# CutA minibinder: supplementary note on interface swaps

The target is the cation tolerance protein CutA from Gammaproteobacteria.

Target sequence: MTKAILILCSCPGQIAAEQLAKTLVDSKYAACVTILPTVTSVYRWNDSIETANESLLLIKTNSKHYQALEDTIKQQHPYAIPEIIALPIEHGLASYLSWIEQCTDL

Starting binder, the first template: SSAEALERAMNLISPLLAIAEESDDPERVRLAYDEIRTIIRRQLREFPDDPDVRAMAEVVFGLVDYLEALRQ

Modelled complex:
């Protein structure tokens, strides 16, 4: 079990995603944020199936920062209920995992 | 609350409008307008019966459509 987690967070578009990604890296709450600039979100809203074009953040960080990261996203995110979910990183290249820890050492 | 969510939405919309007005890059202008629409559509979905959200959405959609048409 590594200390690293991957957090998925949707943004309304690439500009918002880039701004949030920079905030998270500058604060050292994230080591790296990869942006998928265009994704399609499909969901049911009331009795309709809706689609939306969004951007997706793949946030790599140390699990000790999850709550601070969640709080930071919630303060900036324009949605009332933003997508913020964390997945444990079970395995990874040791040098990359060490780099994540170094980048997020507060 | 809808008021807190609307405030955060407007805090993001104002800089996006500034980017759209000031940028020389047509693709970045298009992205900014599309993002504003995405934010407002989400507000309408999260707060479908809130008259303040509906009124704001109507104004912002109208403004964005008008400004984008001027750049054509």
């Amino acid at each position: 079990m590594t200390k690293a987690i991957l957090i998925l967070c949707s943004c309304p578009g690439q500009i918002a995603a880039e701004q949030l990604a920079k905030t998270l890296v500058d604060s050292k709450y994230a080591a790296c944020v990869t942006i998928l600039p265009t994704v399609t979100s499909v969901y049911r809203w009331n009795d309709s199936i809706e689609t939306a074009n969004e951007s997706l953040l793949l946030i790599k960080t140390n699990s000790k920062h999850y709550q601070a990261l969640e709080d930071t996203i919630k303060q900036q995110h324009p949605y009332a209920i933003p997508e913020i979910i964390a997945l444990p990183i079970e395995h990874g290249l040791a040098s990359y995992l060490s780099w994540i820890e170094q980048c997020t050492d507060l | 609350s809808s008021a807190e969510a609307l405030e955060r939405a407007m805090n993001l919309i104002s800089p996006l409008l500034a980017i759209a007005e000031e940028s020389d890059d047509p693709e970045r202008v298009r992205l900014a307008y599309d993002e504003i629409r995405t934010i407002i559509r989400r507000q309408l979905r999260e707060f479908p019966d809130d008259p303040d959200v509906r009124a704001m959405a109507e104004v912002v959609f109208g403004l964005v459509d008008y400004l984008e048409a001027l750049r054509q």

Every structure and every binding effect below is a computed prediction; nothing here has been measured.

## Step 1: Glu35→Asp + Glu46→Ser

Both swaps fall on the binder's helix 2. The Glu35 side chain hydrogen-bonds to the backbone of the target's Gln14, Ile15 and Ala16 and rests against Gly13 and Ile15. Glu46 lies against the target's Trp45, Tyr79 and Ala80, and its side chain hydrogen-bonds to the backbone of Ala80 and Ile81.

Predicted binding is reduced, so the template stays as it was. Asp35 keeps most of its contacts, losing only the hydrogen bond to Gln14. Ser46 is left with a faint touch on Trp45, and the binder's neighboring Arg45 and Phe47 also lose packing. Serine is probably too short to replace glutamate at position 46, though the two swaps are not separated here.

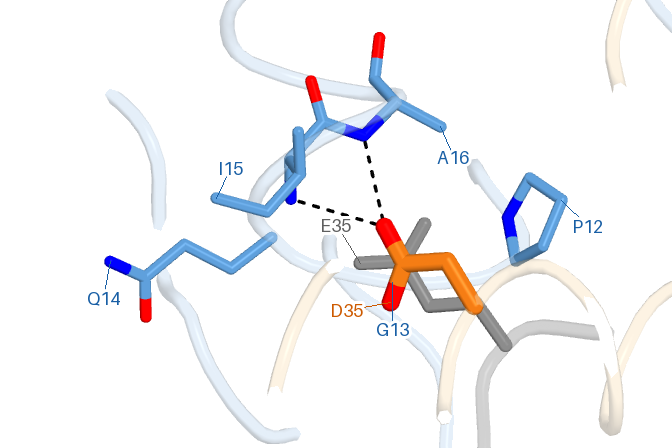
Close-up of Glu35→Asp, with the old side chain in gray, the new one in orange, and the target's Gly13, Gln14, Ile15 and Ala16 among the residues in blue. Throughout, dashed lines are the polar contacts of just the one model drawn; only those that persist from model to model count as bonds in the text.

## Step 2: Arg8→Asp + Arg28→Ile

Two arginines change, one on each of the binder's first two helices. The Arg8 side chain hydrogen-bonds to the backbone of the target's Lys74, His77 and Tyr79 and lies along Gln75. Arg28 forms a salt bridge with the target's Glu18 and rests on Ile15.

The result is a large drop: predicted binding is much reduced, and the template is kept. The model no longer places this binder reliably, so the new contacts cannot be read. Charge offers a likely reason, since Asp8 would bring a negative charge where a positive one sat, near Lys74 but in place of a long reaching side chain, and Ile28 cannot pair with Glu18.

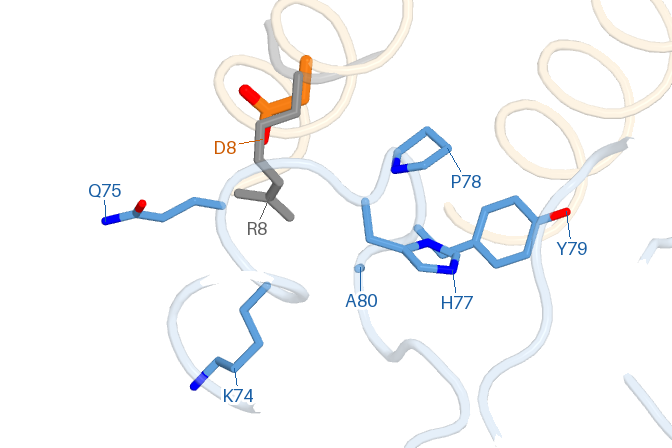
Close-up of Arg8→Asp beside the target's Lys74, Gln75, His77 and Tyr79.

## Step 3: Pro15→Ser + Gln43→Asn

Pro15, on the binder's helix 1, has no steady contact with the target. Gln43, on helix 2, uses its side chain to hydrogen-bond to the backbone of the target's Pro78.

Here predicted binding is greatly improved, and both swaps enter the template. Yet the listed contacts hardly move: Asn43 keeps the hydrogen bond to Pro78, and Ser15 makes only slight contact with the target's Gln19. The contacts therefore do not explain the size of the gain, and the pair cannot be split to say which swap matters more.

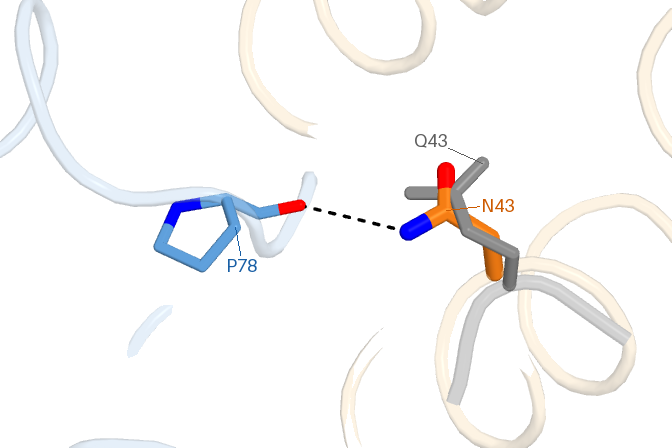
Close-up of Gln43→Asn beside the target's Pro78.

## Step 4: Ile39→Leu + Arg45→Glu

Both positions are on the binder's helix 2. Ile39 sits against the target's Pro12 and Pro78. Arg45 forms a salt bridge with the target's Glu50, hydrogen-bonds to Tyr43, and lies against Trp45 and Glu50; its own backbone also hydrogen-bonds to Trp45.

Predicted binding is reduced, and neither swap is carried forward. Leu39 holds both prolines and adds Tyr79. Glu45 still reaches Tyr43 and Trp45, but it now places a negative charge close to the target's Glu50. That repulsion, in place of a salt bridge, is the likelier cause, although the swaps were made together.

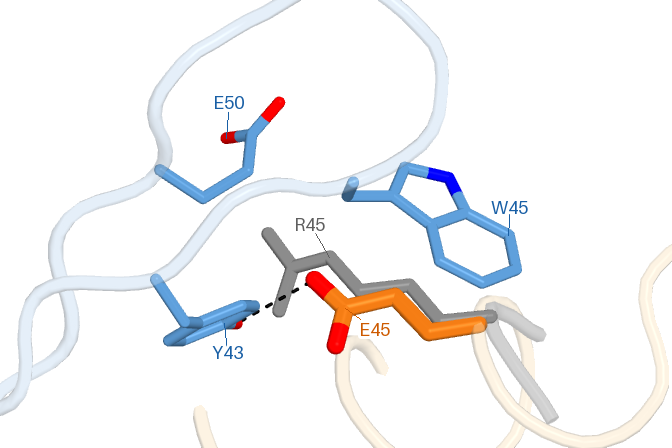
Close-up of Arg45→Glu beside the target's Tyr43, Trp45 and Glu50.

## Step 5: Ala5→Val + Glu35→Asp + Thr38→Asn

Ala5, on the binder's helix 1, touches the target's Ala80. On helix 2, Glu35 holds the backbone of the target's Gln14, Ile15 and Ala16 through its side chain and rests on Gly13 and Ile15, while Thr38 lies against Pro12.

Predicted binding is improved, and all three swaps join the template. Val5 stays on Ala80, and Asp35 keeps every contact Glu35 had. Asn38 still meets Pro12 and adds side-chain hydrogen bonds to the backbone of the target's Pro12 and Asn53. The amide's extra polarity may help, but no single swap can be given the credit, and a few contacts are lost: Arg28 leaves Ile15, and Glu46 drops its hydrogen bond to Ile81.

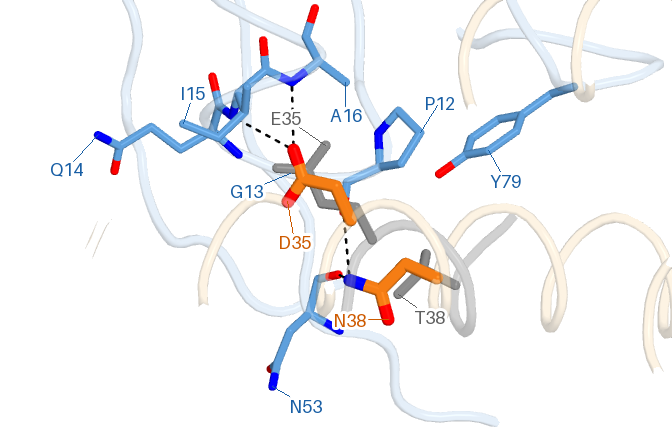
Close-up of Glu35→Asp and Thr38→Asn beside the target's Pro12, Gln14, Ile15, Ala16 and Asn53.

## Step 6: Met10→Leu + Ile39→Val + Tyr66→Arg

Neither Met10 on the binder's helix 1 nor Tyr66 on helix 3 has a steady contact with the target. Ile39, on helix 2, rests on the target's Pro12 and Pro78.

Predicted binding is essentially unchanged, and the template is retained. Val39 keeps both prolines, while positions 10 and 66 remain out of contact. Valine is slightly smaller than isoleucine but just as nonpolar, which probably explains why it serves equally well here.

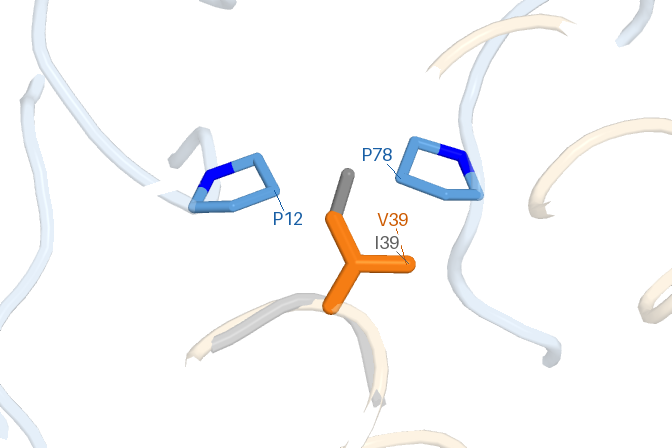
Close-up of Ile39→Val beside the target's Pro12 and Pro78.

## Step 7: Ile39→Val + Gly62→Ala + Tyr66→Arg

The template's Ile39 again lies on the target's Pro12 and Pro78. Gly62 and Tyr66 both sit on the binder's helix 3, away from the target.

Once more predicted binding is unchanged, and the template stands. Val39 holds the same two prolines, and neither helix 3 residue gains a contact. With nothing nearby to meet, changes in size or charge on that helix have little direct route to affect the interface.

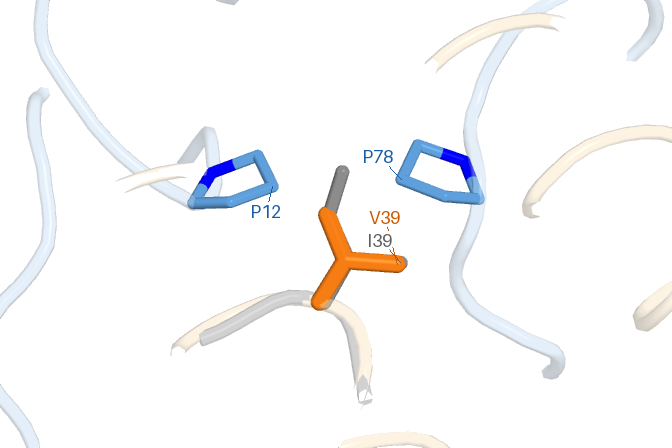
Close-up of Ile39→Val, made here alongside Gly62→Ala and Tyr66→Arg, with the target's Pro12 and Pro78.

## Step 8: Glu7→Arg + Ile40→Val

Glu7 is on the binder's helix 1 and Ile40 on its helix 2. Neither has a steady contact with the target.

No real change in predicted binding follows, and the template is kept. Arg7 and Val40 are as free of the target as the residues they replace. Even the reversal of charge at position 7 seems to go unnoticed, presumably because no target residue is near enough to respond.

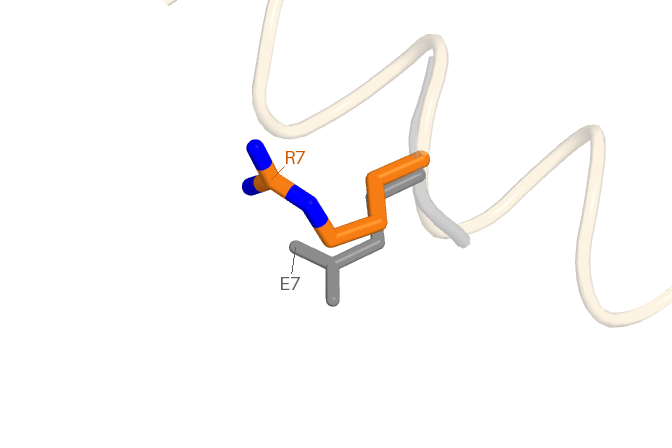
Close-up of Glu7→Arg, with no target residue close enough to be drawn.

## Step 9: Ser2→Ala + Ile19→Ala

Both residues belong to the binder's helix 1. Ser2 has no steady contact with the target, whereas Ile19 lies against the target's Ile15 and Gln19.

Predicted binding holds level, and the template does not change. Ala19 only grazes Ile15 and Gln19, as expected from its smaller side chain. Elsewhere, the binder's Leu12 and Leu16 pick up the target's Ala16, and Ser15 hydrogen-bonds to Gln19. These small gains may offset the loss, and the bulk of Ile19 appears dispensable.

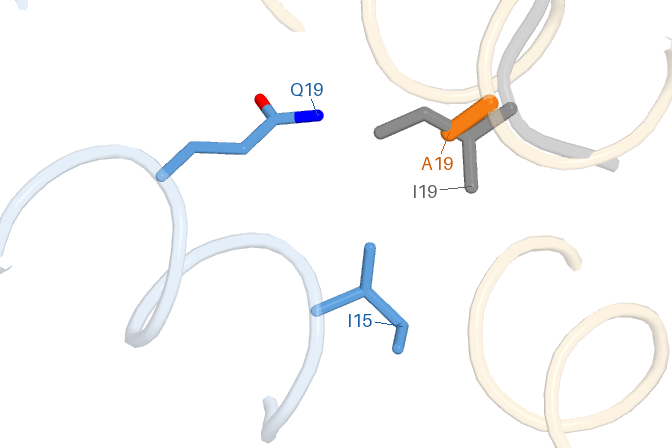
Close-up of Ile19→Ala beside the target's Ile15 and Gln19.

## Step 10: Arg8→Leu + Asp35→Glu + Phe47→Met

The template's Arg8 hydrogen-bonds through its side chain to the backbone of the target's Lys74, His77 and Tyr79, and lies on Gln75 and Gln76. Asp35 holds the backbone of Gln14, Ile15 and Ala16, and Phe47, in the loop after helix 2, rests on Ala80.

Predicted binding is reduced, and the template remains in place. Leu8 still covers both glutamines but, being nonpolar, makes none of the hydrogen bonds. Glu35 keeps Asp35's contacts and adds Pro12; Met47 has no steady contact. The loss at position 8 is a likely contributor, but the three swaps are not separated.

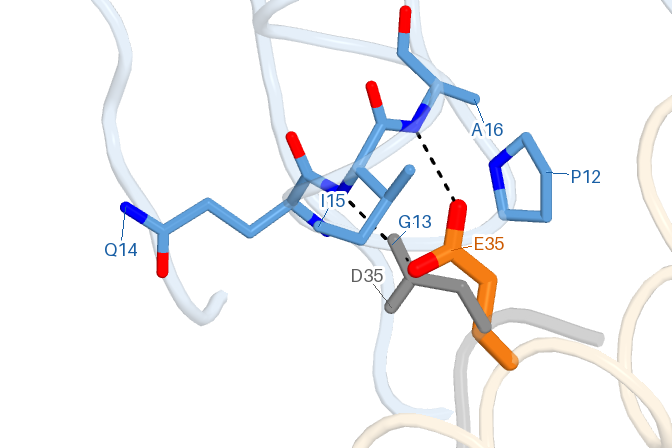
Close-up of Asp35→Glu beside the target's Pro12, Gly13, Gln14, Ile15 and Ala16.

## Step 11: Asp35→Glu + Asn43→His

Both swaps are on the binder's helix 2. Asp35 grips the backbone of the target's Gln14, Ile15 and Ala16 with its side chain, and Asn43 does the same to the backbone of Pro78.

Predicted binding falls sharply, and the template is unaltered. Glu35 reproduces all of Asp35's contacts. His43 merely brushes Pro78, and its hydrogen bond is gone. The bulkier ring probably fits this spot less well than the small amide, though Glu35 was present too.

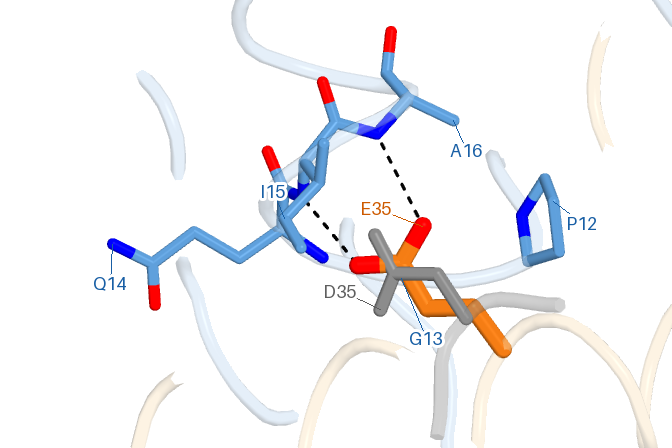
Close-up of Asp35→Glu, made here alongside Asn43→His, with the target's Gln14, Ile15 and Ala16.

## Step 12: Leu12→Tyr + Ile39→Gln + Phe47→Leu

Three nonpolar residues of the binder change together. Leu12, on helix 1, lies on the target's Pro78; Ile39, on helix 2, lies on Pro12 and Pro78; Phe47, in the loop, lies on Ala80.

The predicted loss of binding is large, and none of the swaps is kept. The model gives no dependable placement, so the new contacts are unknown. A plausible reason is that Tyr12 and Gln39 bring bulk and polarity to a nonpolar patch around the two prolines, but the share of each swap cannot be told.

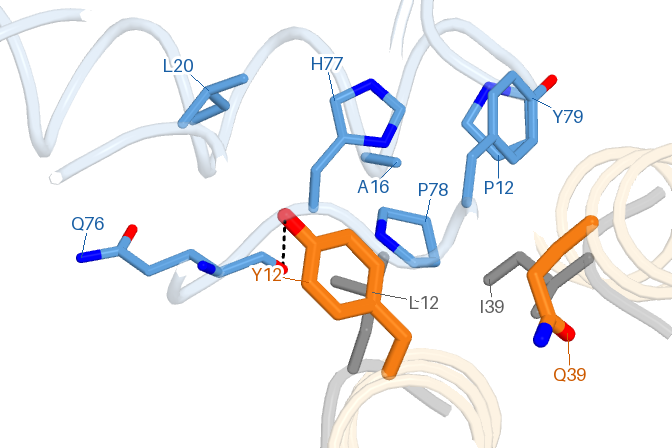
Close-up of Leu12→Tyr and Ile39→Gln beside the target's Pro12, Ala16, His77 and Pro78.

## Step 13: Ile19→Leu + Ala32→Glu

Ile19, on the binder's helix 1, rests on the target's Ile15 and Gln19. Ala32, on helix 2, makes light contact with Ile15.

Predicted binding is much reduced, leaving the template as before. Leu19 now makes only light contact with Ile15 and Gln19, while Glu32 presses against Ile15. Since Ala19 was tolerated with similarly light contact, suspicion leans toward Glu32, which sets a larger, charged side chain against a nonpolar residue.

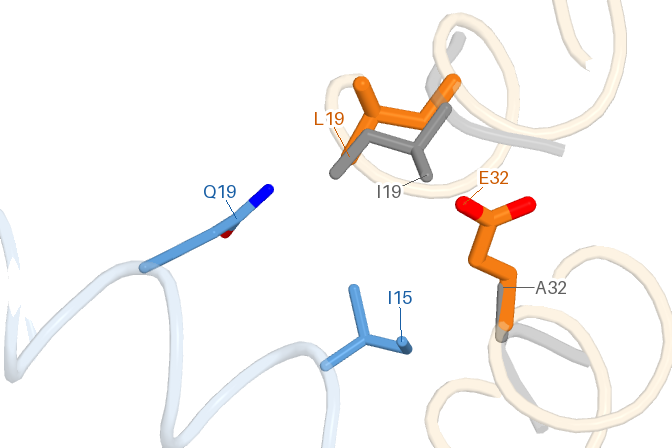
Close-up of Ile19→Leu and Ala32→Glu beside the target's Ile15 and Gln19.

## Step 14: Arg28→Ser + Arg42→Met

Two arginines on the binder's helix 2 are replaced. Arg28 forms a salt bridge with the target's Glu18. Arg42 lies on Tyr79, and its side chain hydrogen-bonds to the backbone of Ile81.

Predicted binding drops by a large margin, and the template is unchanged. Ser28 has just a slight touch on Ile15, and Met42 stays on Tyr79 without the hydrogen bond. Both swaps remove a positive charge and a polar contact, which likely accounts for the loss, in unknown proportions.

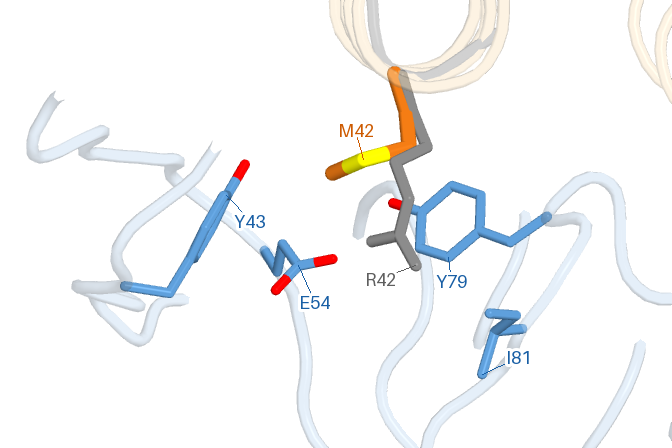
Close-up of Arg42→Met beside the target's Tyr43, Glu54, Tyr79 and Ile81.

## Step 15: Ala9→Arg + Arg45→Glu

Ala9, on the binder's helix 1, lightly touches the target's Pro78. Arg45, on helix 2, pairs with Glu50, hydrogen-bonds to Tyr43 and rests on Trp45.

Predicted binding is again far lower, and the template survives intact. Arg9 makes no more of Pro78 than alanine did. Glu45 keeps its contacts with Tyr43 and Trp45 but sits near Glu50 with a like charge, the probable source of at least part of the loss. The binder's Arg42 and Asn43 also lose their hydrogen bonds to Ile81 and Pro78.

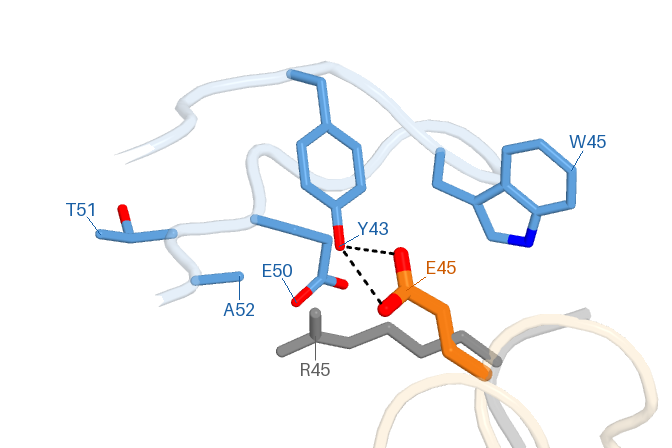
Close-up of Arg45→Glu, made here alongside Ala9→Arg, with the target's Tyr43, Trp45 and Glu50.

## Step 16: Ala9→Leu + Asn43→Val

Ala9 has its light contact with the target's Pro78, and the side chain of Asn43 hydrogen-bonds to that residue's backbone.

Predicted binding is greatly reduced, and the template is not replaced. Leu9 settles firmly on Pro78, but Val43 only skims it. Valine cannot make the side-chain hydrogen bond, a likely part of the cause. The binder's Arg8 also loses its hydrogen bonds to Lys74 and Tyr79, and Leu9's added bulk may share the blame.

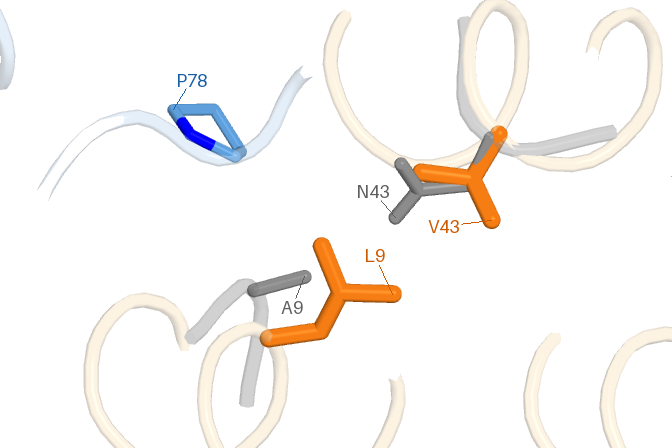
Close-up of Asn43→Val and Ala9→Leu beside the target's Pro78.

## The best design

The best design is the template set at step 5. It carries Ala5→Val, Pro15→Ser, Glu35→Asp, Thr38→Asn and Gln43→Asn, and its predicted binding is far better than that of the starting binder.

Final binder sequence: SSAEVLERAMNLISSLLAIAEESDDPERVRLAYDDIRNIIRRNLREFPDDPDVRAMAEVVFGLVDYLEALRQ

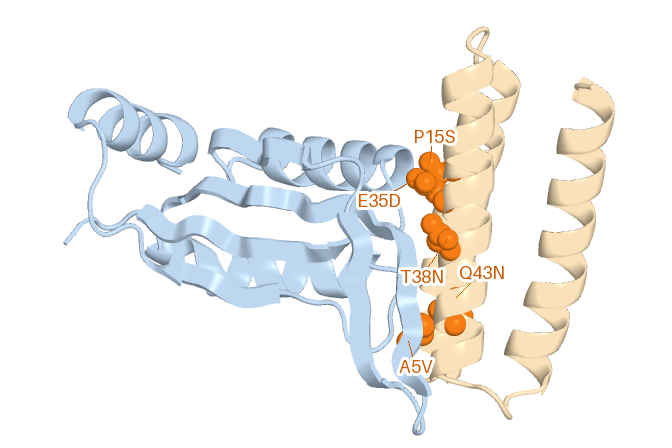
The whole final complex, with the target in pale blue, the binder in pale orange, and the side chains that differ from the start as orange spheres.

## What this target wants from a binder

The predictions favor a binder whose helix 2 carries most of the interface, supported by helix 1. Arginine suits positions 8, 28, 42 and 45, where it reaches target backbone or pairs with Glu18 and Glu50. Every replacement tried there came with reduced predicted binding, though always beside another swap. Glutamate at 45 is the clearest thing to avoid, because it faces Glu50.

Position 43 favors a small amide: asparagine is in the best design, while histidine and valine both lose the hydrogen bond to Pro78 in steps with large predicted losses. Position 35 wants an acid to hold the backbone of Gln14 to Ala16. Aspartate and glutamate make nearly the same contacts, and the choice between them is unsettled. Asparagine at 38 looks promising but was tried only within a group. Glutamate at 46 seems preferable to serine.

Around Pro12 and Pro78, nonpolar side chains fit best. Valine matches isoleucine at 39, whereas glutamine there, tried together with tyrosine at 12, accompanies a large loss. Position 32 probably needs to stay small and uncharged, and position 19 tolerates alanine. Residues without target contact, such as 7, 40 and 66, can apparently vary with little predicted effect, although the step that changed Pro15 warns that contacts alone do not explain everything.